# Two Helices and a Loop on a Flavoprotein Domain: A Study in Interface Chemistry

The target is a bacterial flavoprotein domain-containing protein, or possibly one domain of it: MTGATMAKRVVVGVCGSIAAYKAAEVVSALRQRGWQVRVVMTEAATRFITPLTLETLSGNRVAVDMFDRSNWEIAHIALSEFADVLVIVGATADVIGKIASGICDDLLTCTVAACDRPVFLAPAMNERMWKNSIVQENVGKLTRLGYRFIGPDTGYLACGKEGVGRLADPSTIVERLEKVACRGRGRTGRRR

The binder is a 63-residue minibinder, and its starting sequence is: GSRRERLERELEELREWFRINAAVLLKALKESPDFYTDEQREEIFEEFLKEYEERVKEVEKRQ

Structure prediction before any mutation:
Amino acid sequence: MTGATMAKRVVVGVCGSIAAYKAAEVVSALRQRGWQVRVVMTEAATRFITPLTLETLSGNRVAVDMFDRSNWEIAHIALSEFADVLVIVGATADVIGKIASGICDDLLTCTVAACDRPVFLAPAMNERMWKNSIVQENVGKLTRLGYRFIGPDTGYLACGKEGVGRLADPSTIVERLEKVACRGRGRTGRRR
Amino acid sequence: GSRRERLERELEELREWFRINAAVLLKALKESPDFYTDEQREEIFEEFLKEYEERVKEVEKRQ
């Protein structure tokens, strides 16, 4: 048994990109460190990594953005209340844009909108998309509003060229989350 | 492309999906020894194999 700190709660959002499989590494690392982990996946993300894998790693049922709207409104509130911190692993340009515009059209974005705890975004996208001025304006807006970005990194992309847009290392993501999960956050006036 | 060529592409994409997801799941099961018994690990992987088989059948039905 390690330390006397309370078990911390994280909601991990997983978006539809090749980087989705790196979310498994993040979830595994957090759970091994004693975090309680809940996962929400976009429908697109399920085409890259199975809910079964993330259920196995997190030890909890995974919330997938399924079409039955009769229940998802309740689910996003429960997820937002569970979270001490929320992280989106593999945040795509469209998810960043929806959050920046206040669009809540799926379970993940509704959960983010309802969350009054720190929210991190670890982006993953093509370098040209990352450098797009509208994407950068959205990133800047979210940063000014208190959202926190982790990466993206510079590295070799699928095309074999070096460029910015690669998901930050899972270890870097975990380290950033652990800094926030330190004791002492009782009030954050800017998020309320 | 022809129906046969489209089917072959879909099956190849599904085989790639399988390789990636199997590797990720096996790593997850290996890295979490305290969370599962050996029997539970076998059951989890069998469930994954069943999902793959179902996806193959769905692709083949679209013929």

Every structure and every change in binding described here was computed by a model; none of it was measured at the bench.

## The far end of the contact on helix 2

The first variant carried one replacement, Glu51→Ala on helix 2 of the binder. Computed binding went down, and the working design stayed as it was. Glu51 had only brushed the target's Thr50, and with Ala51 the model no longer settled on a reliable placement of the binder. So slight a contact does not by itself explain the loss, though alanine did remove a charged, polar side chain.

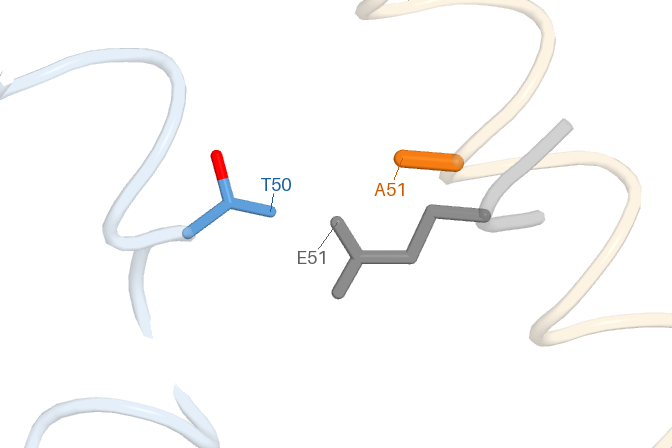
Close-up of Glu51→Ala beside the target's Thr50, with the old side chain in gray, the new one in orange and the target in blue. Only one of the repeated predictions is pictured each time, with dashes for its possible hydrogen bonds; the text goes by what most predictions agree on, which may be fewer bonds.

Glu51→Asp came next, at the same position. This replacement was predicted to be harmless, leaving binding about level, and it was not carried forward. Asp51 touched the target's Thr50 as lightly as Glu51 had. Aspartate keeps the acidic group on a shorter side chain, which may be why it was tolerated where alanine was not.

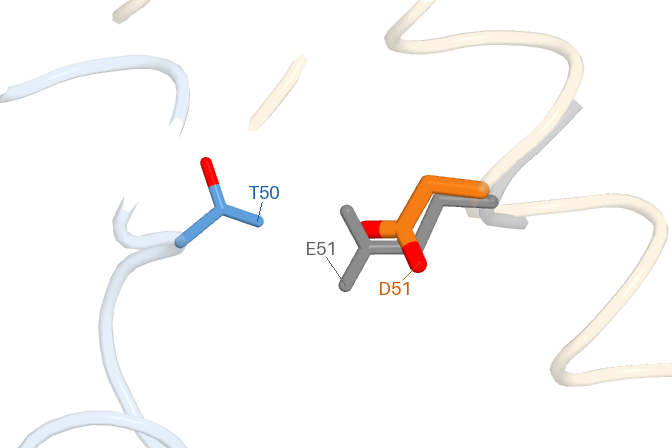
Close-up of Glu51→Asp and the target's Thr50.

## The loop between the helices

Tyr36→Arg changed the loop that joins the two helices. It was predicted to strengthen binding by a large margin, and Arg36 entered the working design. Tyr36 had packed against the target's Thr56 and hydrogen-bonded to its backbone; Arg36 kept the hydrogen bond without the steady packing. Nearby, the binder's Asp34 formed a salt bridge with the target's Arg31, and Pro33 packed on that same arginine. In exchange, Phe35 lost its packing there and Asn21 lost a hydrogen bond to the backbone of the target's Thr50. The new pairing of opposite charges plausibly contributed to the gain.

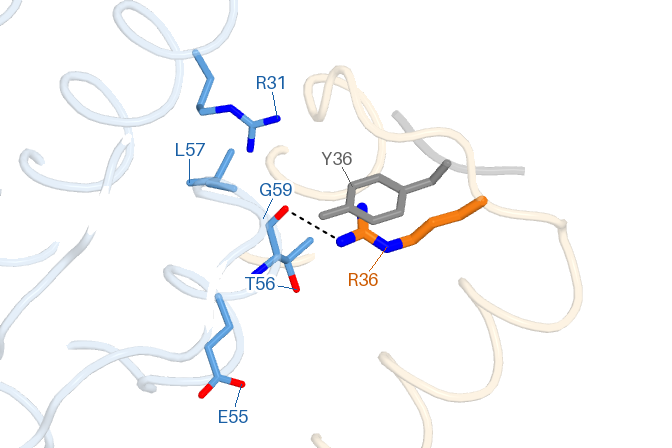
Close-up of Tyr36→Arg, with the target's Arg31 and Thr56 among the residues drawn.

## Helix 1 and its junction with the loop

The next variant joined Asn21→Tyr on helix 1 to Ser32→Gln in the loop. The modelled interface deteriorated badly, so neither replacement was kept. Asn21 had hydrogen-bonded to the backbone of the target's Phe48, while Ser32 had only grazed Thr56. No trustworthy placement emerged for the variant. Tyrosine is much bulkier than asparagine and may not have fitted, but the pair cannot be separated.

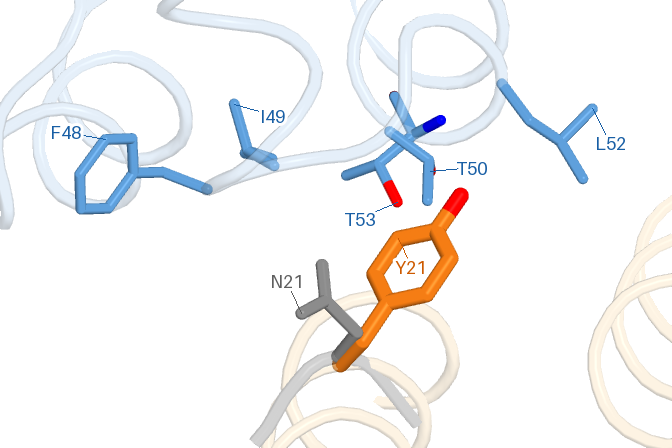
Close-up of Asn21→Tyr, laid onto the earlier design's pose, near the target's Phe48 and Thr50.

Four replacements followed together: Leu25→Tyr and Leu29→Thr on helix 1, Pro33→Glu in the loop, and Ile44→Leu on helix 2. Computed binding went down sharply, and the working design was unchanged. Before, Leu25 had packed on the target's Thr53 and Thr56, Leu29 on Thr56, Pro33 on Arg31 and Ile44 on Leu52. Afterwards the model gave no dependable contacts. Threonine offers less greasy surface than leucine, a possible factor at position 29, although any of the four could have been responsible.

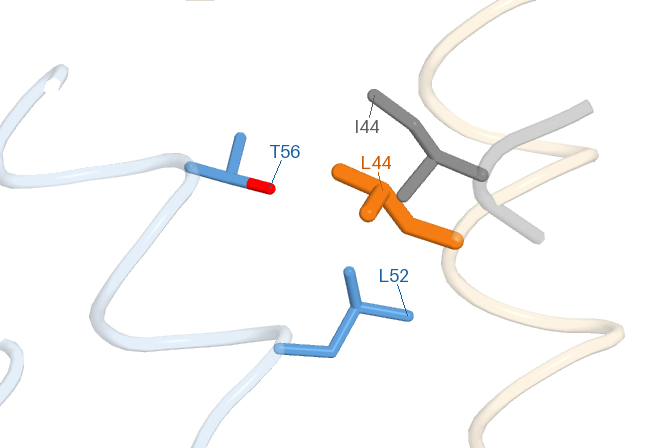
Close-up of Ile44→Leu, with the target's Leu52 and Thr56.

Leu25→Ile and Ser32→Phe were then tried as a pair. The modelled interface improved, and both became part of the working design. Ile25 still packed on the target's Thr53 but no longer on Thr56. Phe32 made the larger change, packing on the target's Arg31, Gln32 and Leu57 where Ser32 had merely grazed Thr56. Asn21 shifted its hydrogen bonding from the backbone of Phe48 to Thr53 and the backbone of Thr50, and also packed on Ile49. The binder's Glu31 lost a hydrogen bond to the target's Ser28, and Pro33 its packing on Arg31. The broad aromatic surface of Phe32 may have outweighed these losses, though the two replacements were not tested apart.

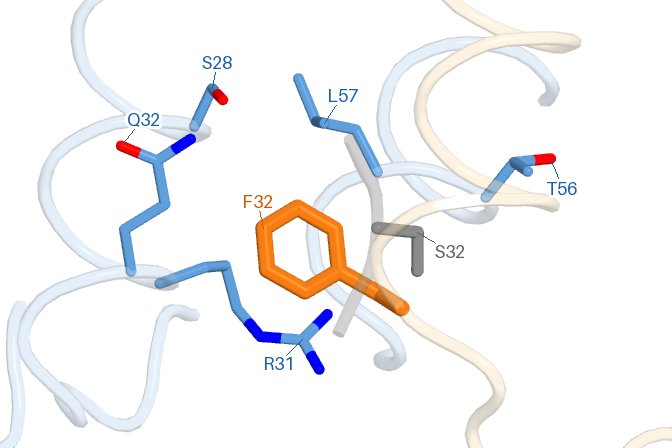
Close-up of Ser32→Phe, with the target's Arg31, Gln32 and Leu57 among the residues drawn.

Another variant combined Trp17→Phe and Val24→Phe on helix 1, Phe35→Glu in the loop and Glu51→Gln on helix 2. Together they were predicted to strengthen binding, and all four were carried forward. Trp17 had packed only on the target's Thr50; Phe17 reached Arg47, Phe48 and Ile49 as well. Phe24 kept Val24's packing on the target's Ala24, Thr53 and Leu57 and added Glu25. Phe35 had lacked a steady partner, whereas Glu35 formed a salt bridge with the target's Arg31, replacing the one from Asp34. Gln51 made only light contact, with Thr50 and Leu52. Asn21 gained further contact with Thr50 but lost Ile49, Ile25 gained Leu52, and Phe32 lost Leu57. Wider aromatic packing and a well-placed negative charge are both plausible contributors.

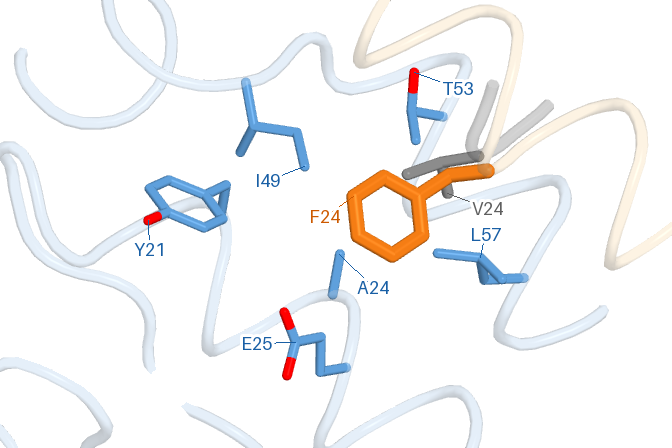
Close-up of Val24→Phe, with the target's Ala24, Glu25, Thr53 and Leu57 among the residues drawn.

## The greasy face across both helices

Phe17→Ile, Phe24→Leu, Arg36→Lys and Phe48→Leu made up the next variant. As a set they were predicted to be harmless, with no clear gain, and the working design stood. Ile17 only brushed the target's Tyr21, Arg47 and Phe48, Leu24 kept packing on Ala24 and Thr53, and Lys36 lost Arg36's steady contacts with Thr56. Leu48 packed on Leu52 just as Phe48 had. Elsewhere, Phe18 gained packing on Thr50 and Ile20 on Tyr21, while Asn21 exchanged contacts with Thr50 for a hydrogen bond to the backbone of Phe48. The binder's Lys27 lost a hydrogen bond to the target's Ser28. Gains and losses may simply have balanced.

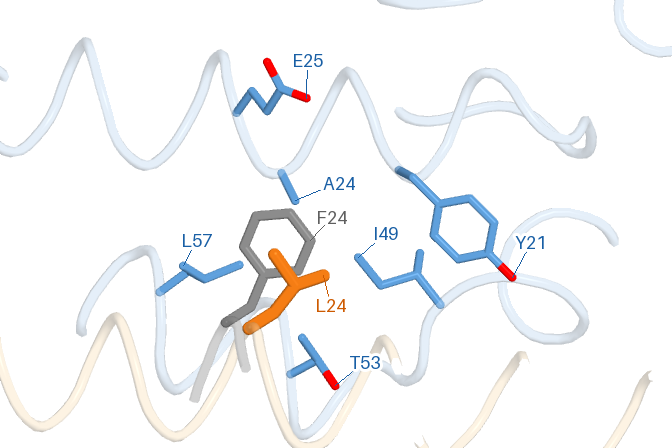
Close-up of Phe24→Leu, with the target's Ala24 and Thr53 among the residues drawn.

A further set comprised Asn21→Leu, Ala28→Leu, Phe32→Trp and Phe48→Tyr. Computed binding went down by a wide margin, and none was kept. In the working design Asn21 hydrogen-bonded to the target's Thr53 and to Thr50, including its backbone; Ala28 packed on Thr56 and Leu57, Phe32 on Arg31, and Phe48 on Leu52. The variant had no reliable pose to compare. Leucine at position 21 cannot hydrogen-bond through its side chain, which may have mattered, but the blame cannot be divided.

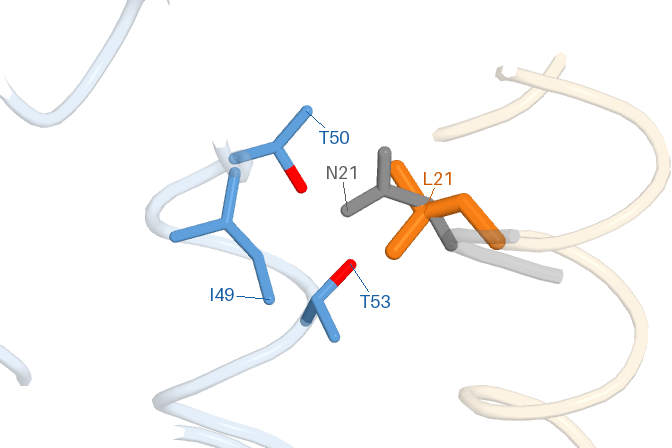
Close-up of Asn21→Leu, laid onto the earlier design's pose, with the target's Ile49, Thr50 and Thr53.

Leu29→Phe was paired with Arg41→Gln on helix 2. Binding was computed to be about the same, and the working design did not change. Phe29 packed on the target's Thr56 as Leu29 had, and position 41 had no steady target contact either way. Ile44 gained packing on Leu52, while Lys27 lost its hydrogen bond to the target's Ser28. One greasy side chain had evidently stood in for another at position 29.

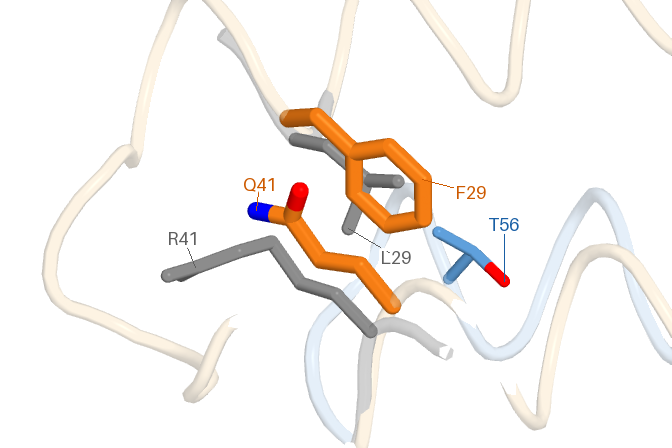
Close-up of Leu29→Phe and Arg41→Gln, with the target's Thr56.

Next came Glu10→Met, Phe17→Met and Glu31→Leu on helix 1, with Glu47→Arg on helix 2. The group was predicted to be harmless rather than helpful, and was set aside. Met17 kept packing on the target's Arg47, Phe48 and Ile49 but lost Thr50. Leu31 packed on Gln32 without Glu31's hydrogen bond, and Arg47 of the binder held its packing on Leu52 while adding a salt bridge with the target's Glu55. Position 10 stayed clear of the target. Phe18 gained packing on Thr50, Asn21 exchanged its contacts with Thr50 for packing on Ile49, Gln51 packed on Leu52, and Lys27 again lost Ser28. The added salt bridge may have offset losses elsewhere.

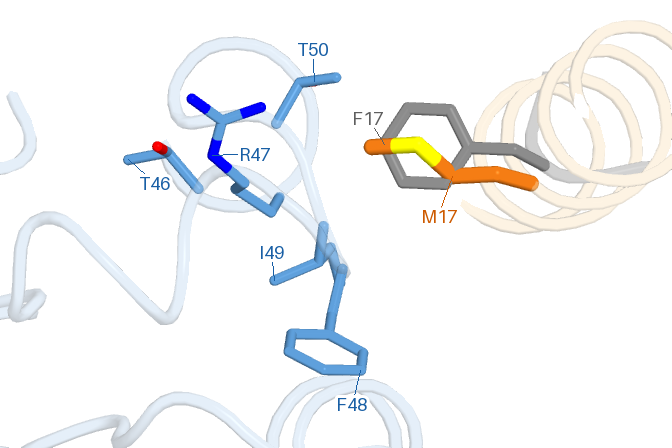
Close-up of Phe17→Met, with the target's Arg47, Phe48, Ile49 and Thr50 among the residues drawn.

Phe24→Trp, Leu29→Val, Glu35→Pro and Arg36→Lys were then introduced together. They were predicted to be very harmful, and the working design was retained. At stake were Phe24's packing on the target's Ala24, Glu25, Thr53 and Leu57, Leu29's on Thr56, Glu35's salt bridge with Arg31, and Arg36's contacts with Thr56. The model could not place the variant with confidence. Proline cannot form the salt bridge that Glu35 made, one likely cost among several possible ones.

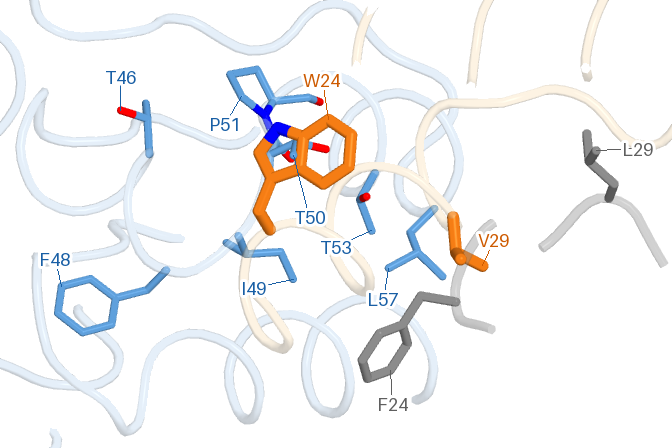
Close-up of Phe24→Trp and Leu29→Val, laid onto the earlier design's pose, with the target's Thr53 and Leu57 among the residues drawn.

## Helix 2 against Leu52

Phe48→Leu was now tested alone. Computed binding held level, and the working design kept Phe48. Either side chain packed on the target's Leu52, and Ile44 joined in with Leu48 present. Both residues are greasy, which probably accounts for the tolerance.

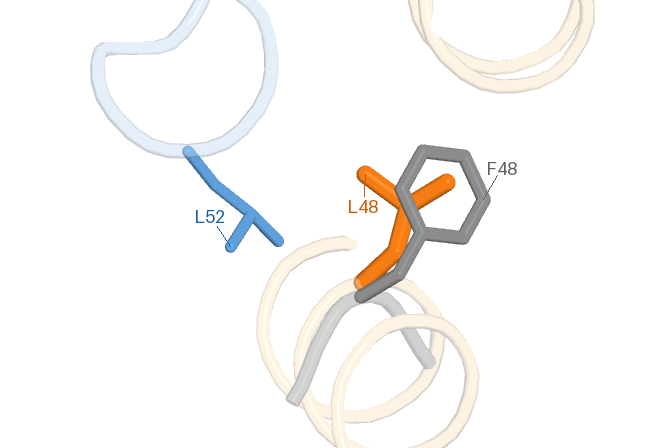
Close-up of Phe48→Leu against the target's Leu52.

Gln51→Asp, also on helix 2, was another single replacement. It too was predicted to be harmless, and was not adopted. Asp51 brushed the target's Thr50 but lost the light touch on Leu52, while Ile44 gained packing on Leu52. Both side chains are polar, and neither gripped the target firmly.

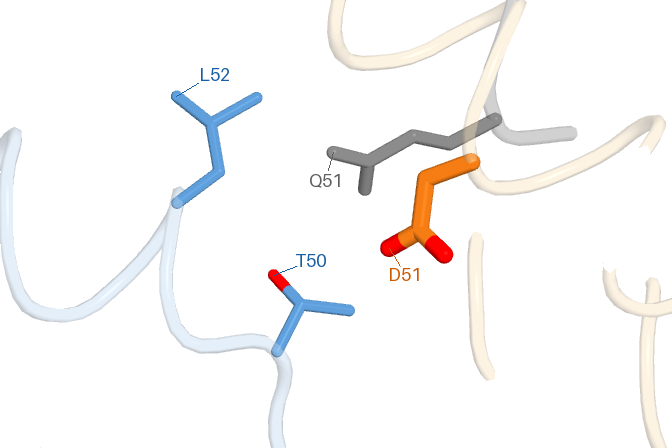
Close-up of Gln51→Asp, with the target's Thr50 and Leu52.

## Helix 1 revisited

One variant brought together Asn21→Gln, Leu29→Phe, Glu31→Leu and Phe48→Leu. The modelled interface improved, and all four replacements entered the working design. Gln21 kept hydrogen bonds to the target's Thr53 and the backbone of Thr50, and packed on Ile49 as well as Thr50. Phe29 still packed on Thr56, Leu31 on Gln32 and Leu48 on Leu52. Ile44 gained packing on Leu52, and Lys27 lost its hydrogen bond to Ser28. Gln21 keeps asparagine's amide on a longer side chain, which may have helped. Leu48 alone had been neutral, but the gain still belongs to the group.

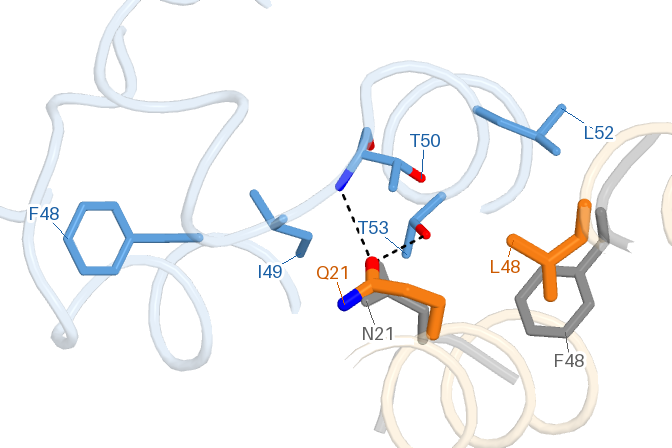
Close-up of Asn21→Gln and Phe48→Leu, with the target's Ile49, Thr50, Leu52 and Thr53 among the residues drawn.

Ile20→Asp, alone, exchanged a greasy residue for an acidic one. Binding was predicted to stay about the same, and Ile20 remained. Ile20 had packed on the target's Tyr21; Asp20 did so too and added a hydrogen bond to it. That polar contact may have compensated for the lost greasy surface.

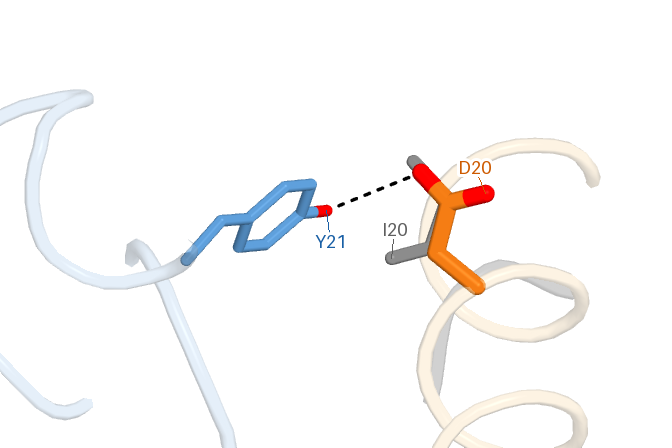
Close-up of Ile20→Asp beside the target's Tyr21.

The following variant held Ala28→Phe, Leu31→Met, Phe32→Tyr and Arg36→His. It was predicted to weaken binding severely, and the working design was left alone. Phe28 kept packing on the target's Leu57 but lost Thr56, and Met31 lost Gln32. Tyr32 hydrogen-bonded to Gln32 and packed on it, yet gave up Arg31, while His36 only grazed Thr56. Phe24 also lost Leu57, and Ile25 lost Leu52. Phenylalanine is far larger than alanine, so crowding at position 28 is one possible cause.

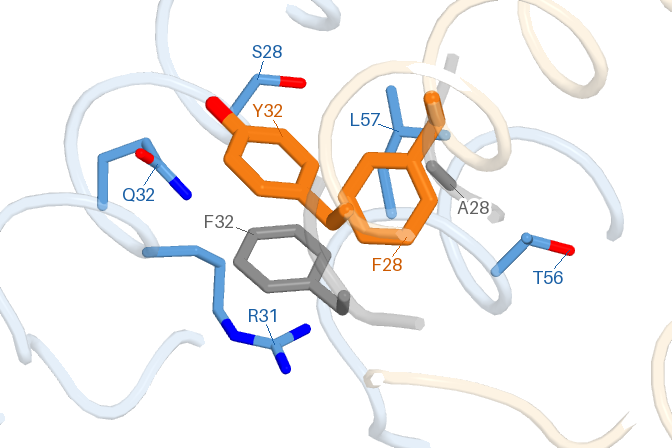
Close-up of Phe32→Tyr and Ala28→Phe, with the target's Arg31, Gln32, Thr56 and Leu57 among the residues drawn.

Phe18→Glu, Ile20→Ala and Ile25→Ser on helix 1 were combined with Glu47→Leu on helix 2. The modelled interface deteriorated greatly, and the working design stood. Phe18 had no steady target contact to lose, but Ile20 had packed on the target's Tyr21, Ile25 on Leu52, Thr53 and Thr56, and Glu47 on Leu52. No dependable pose survived. Serine is small and polar where Ile25 had been greasy, a plausible though unisolated cause.

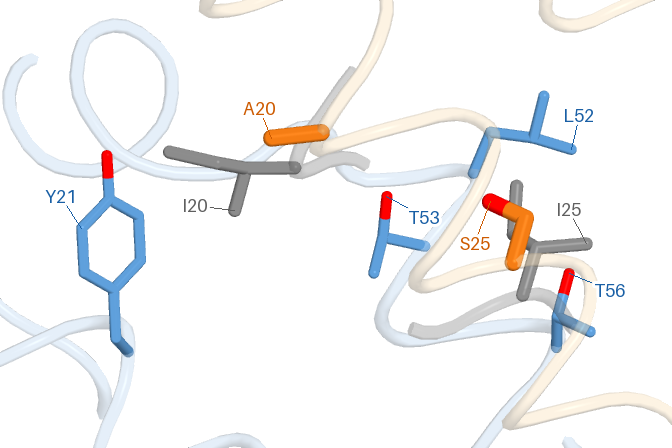
Close-up of Ile25→Ser and Ile20→Ala, laid onto the earlier design's pose, with the target's Tyr21, Leu52, Thr53 and Thr56.

## The whole interface

The best design overall was the one formed when Gln21, Phe29, Leu31 and Leu48 came in together, and its computed binding was far stronger than that of the starting design: GSRRERLERELEELREFFRIQAAFILKAFKLFPDERTDEQREEIFEELLKQYEERVKEVEKRQ

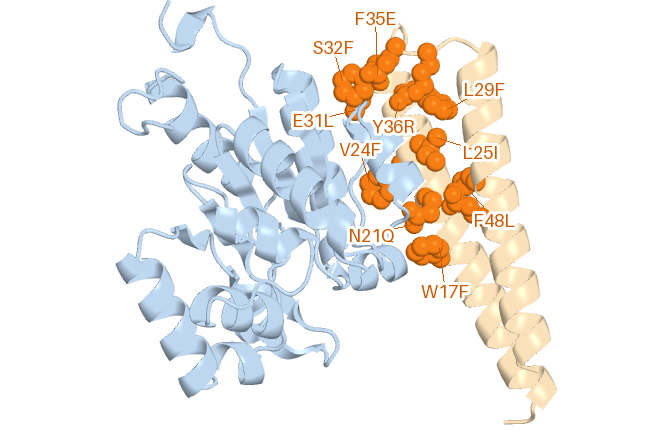
The whole final complex, with the target in pale blue, the binder in pale orange, and the side chains that differ from the start as orange spheres.

## What this target wants from a binder

The predictions favor a greasy strip along helix 1, set against the target's segment from Arg47 to Leu57. Phe17, Phe24, Ile25 and Phe29 carry much of it. Position 17 also tolerated isoleucine or methionine, and position 24 leucine, within neutral groups. Polar serine or tyrosine at 25, and threonine or the smaller valine at 29, appeared only in groups that failed, so they are best treated with caution. Position 28 seems to want to stay small: both variants with a larger residue there fared far worse, though never in isolation.

Within that strip, position 21 favors an amide. Asparagine served and glutamine came in with a gain, while tyrosine and leucine appeared only in failing groups.

In the loop, the predictions favor Phe32 over the target's Arg31 and Gln32, a negative charge at 35 to pair with Arg31, and Arg36 to hydrogen-bond to the backbone of Thr56. Arg36 has the clearest support, since it was tested alone against tyrosine. Lysine there was harmless in one group, and histidine came only with a failure.

On helix 2, a greasy residue at 48 suits the target's Leu52, with leucine and phenylalanine equivalent when compared directly. Position 51 favors a polar side chain and disfavors alanine, even though its contacts are slight. Position 20 accepted either isoleucine or aspartate against the target's Tyr21.

What the predictions advise against, then, is bulk at 28, loss of the amide at 21, and loss of greasy surface at 25 or 29. Apart from the single replacements, these lessons rest on groups of changes and remain provisional.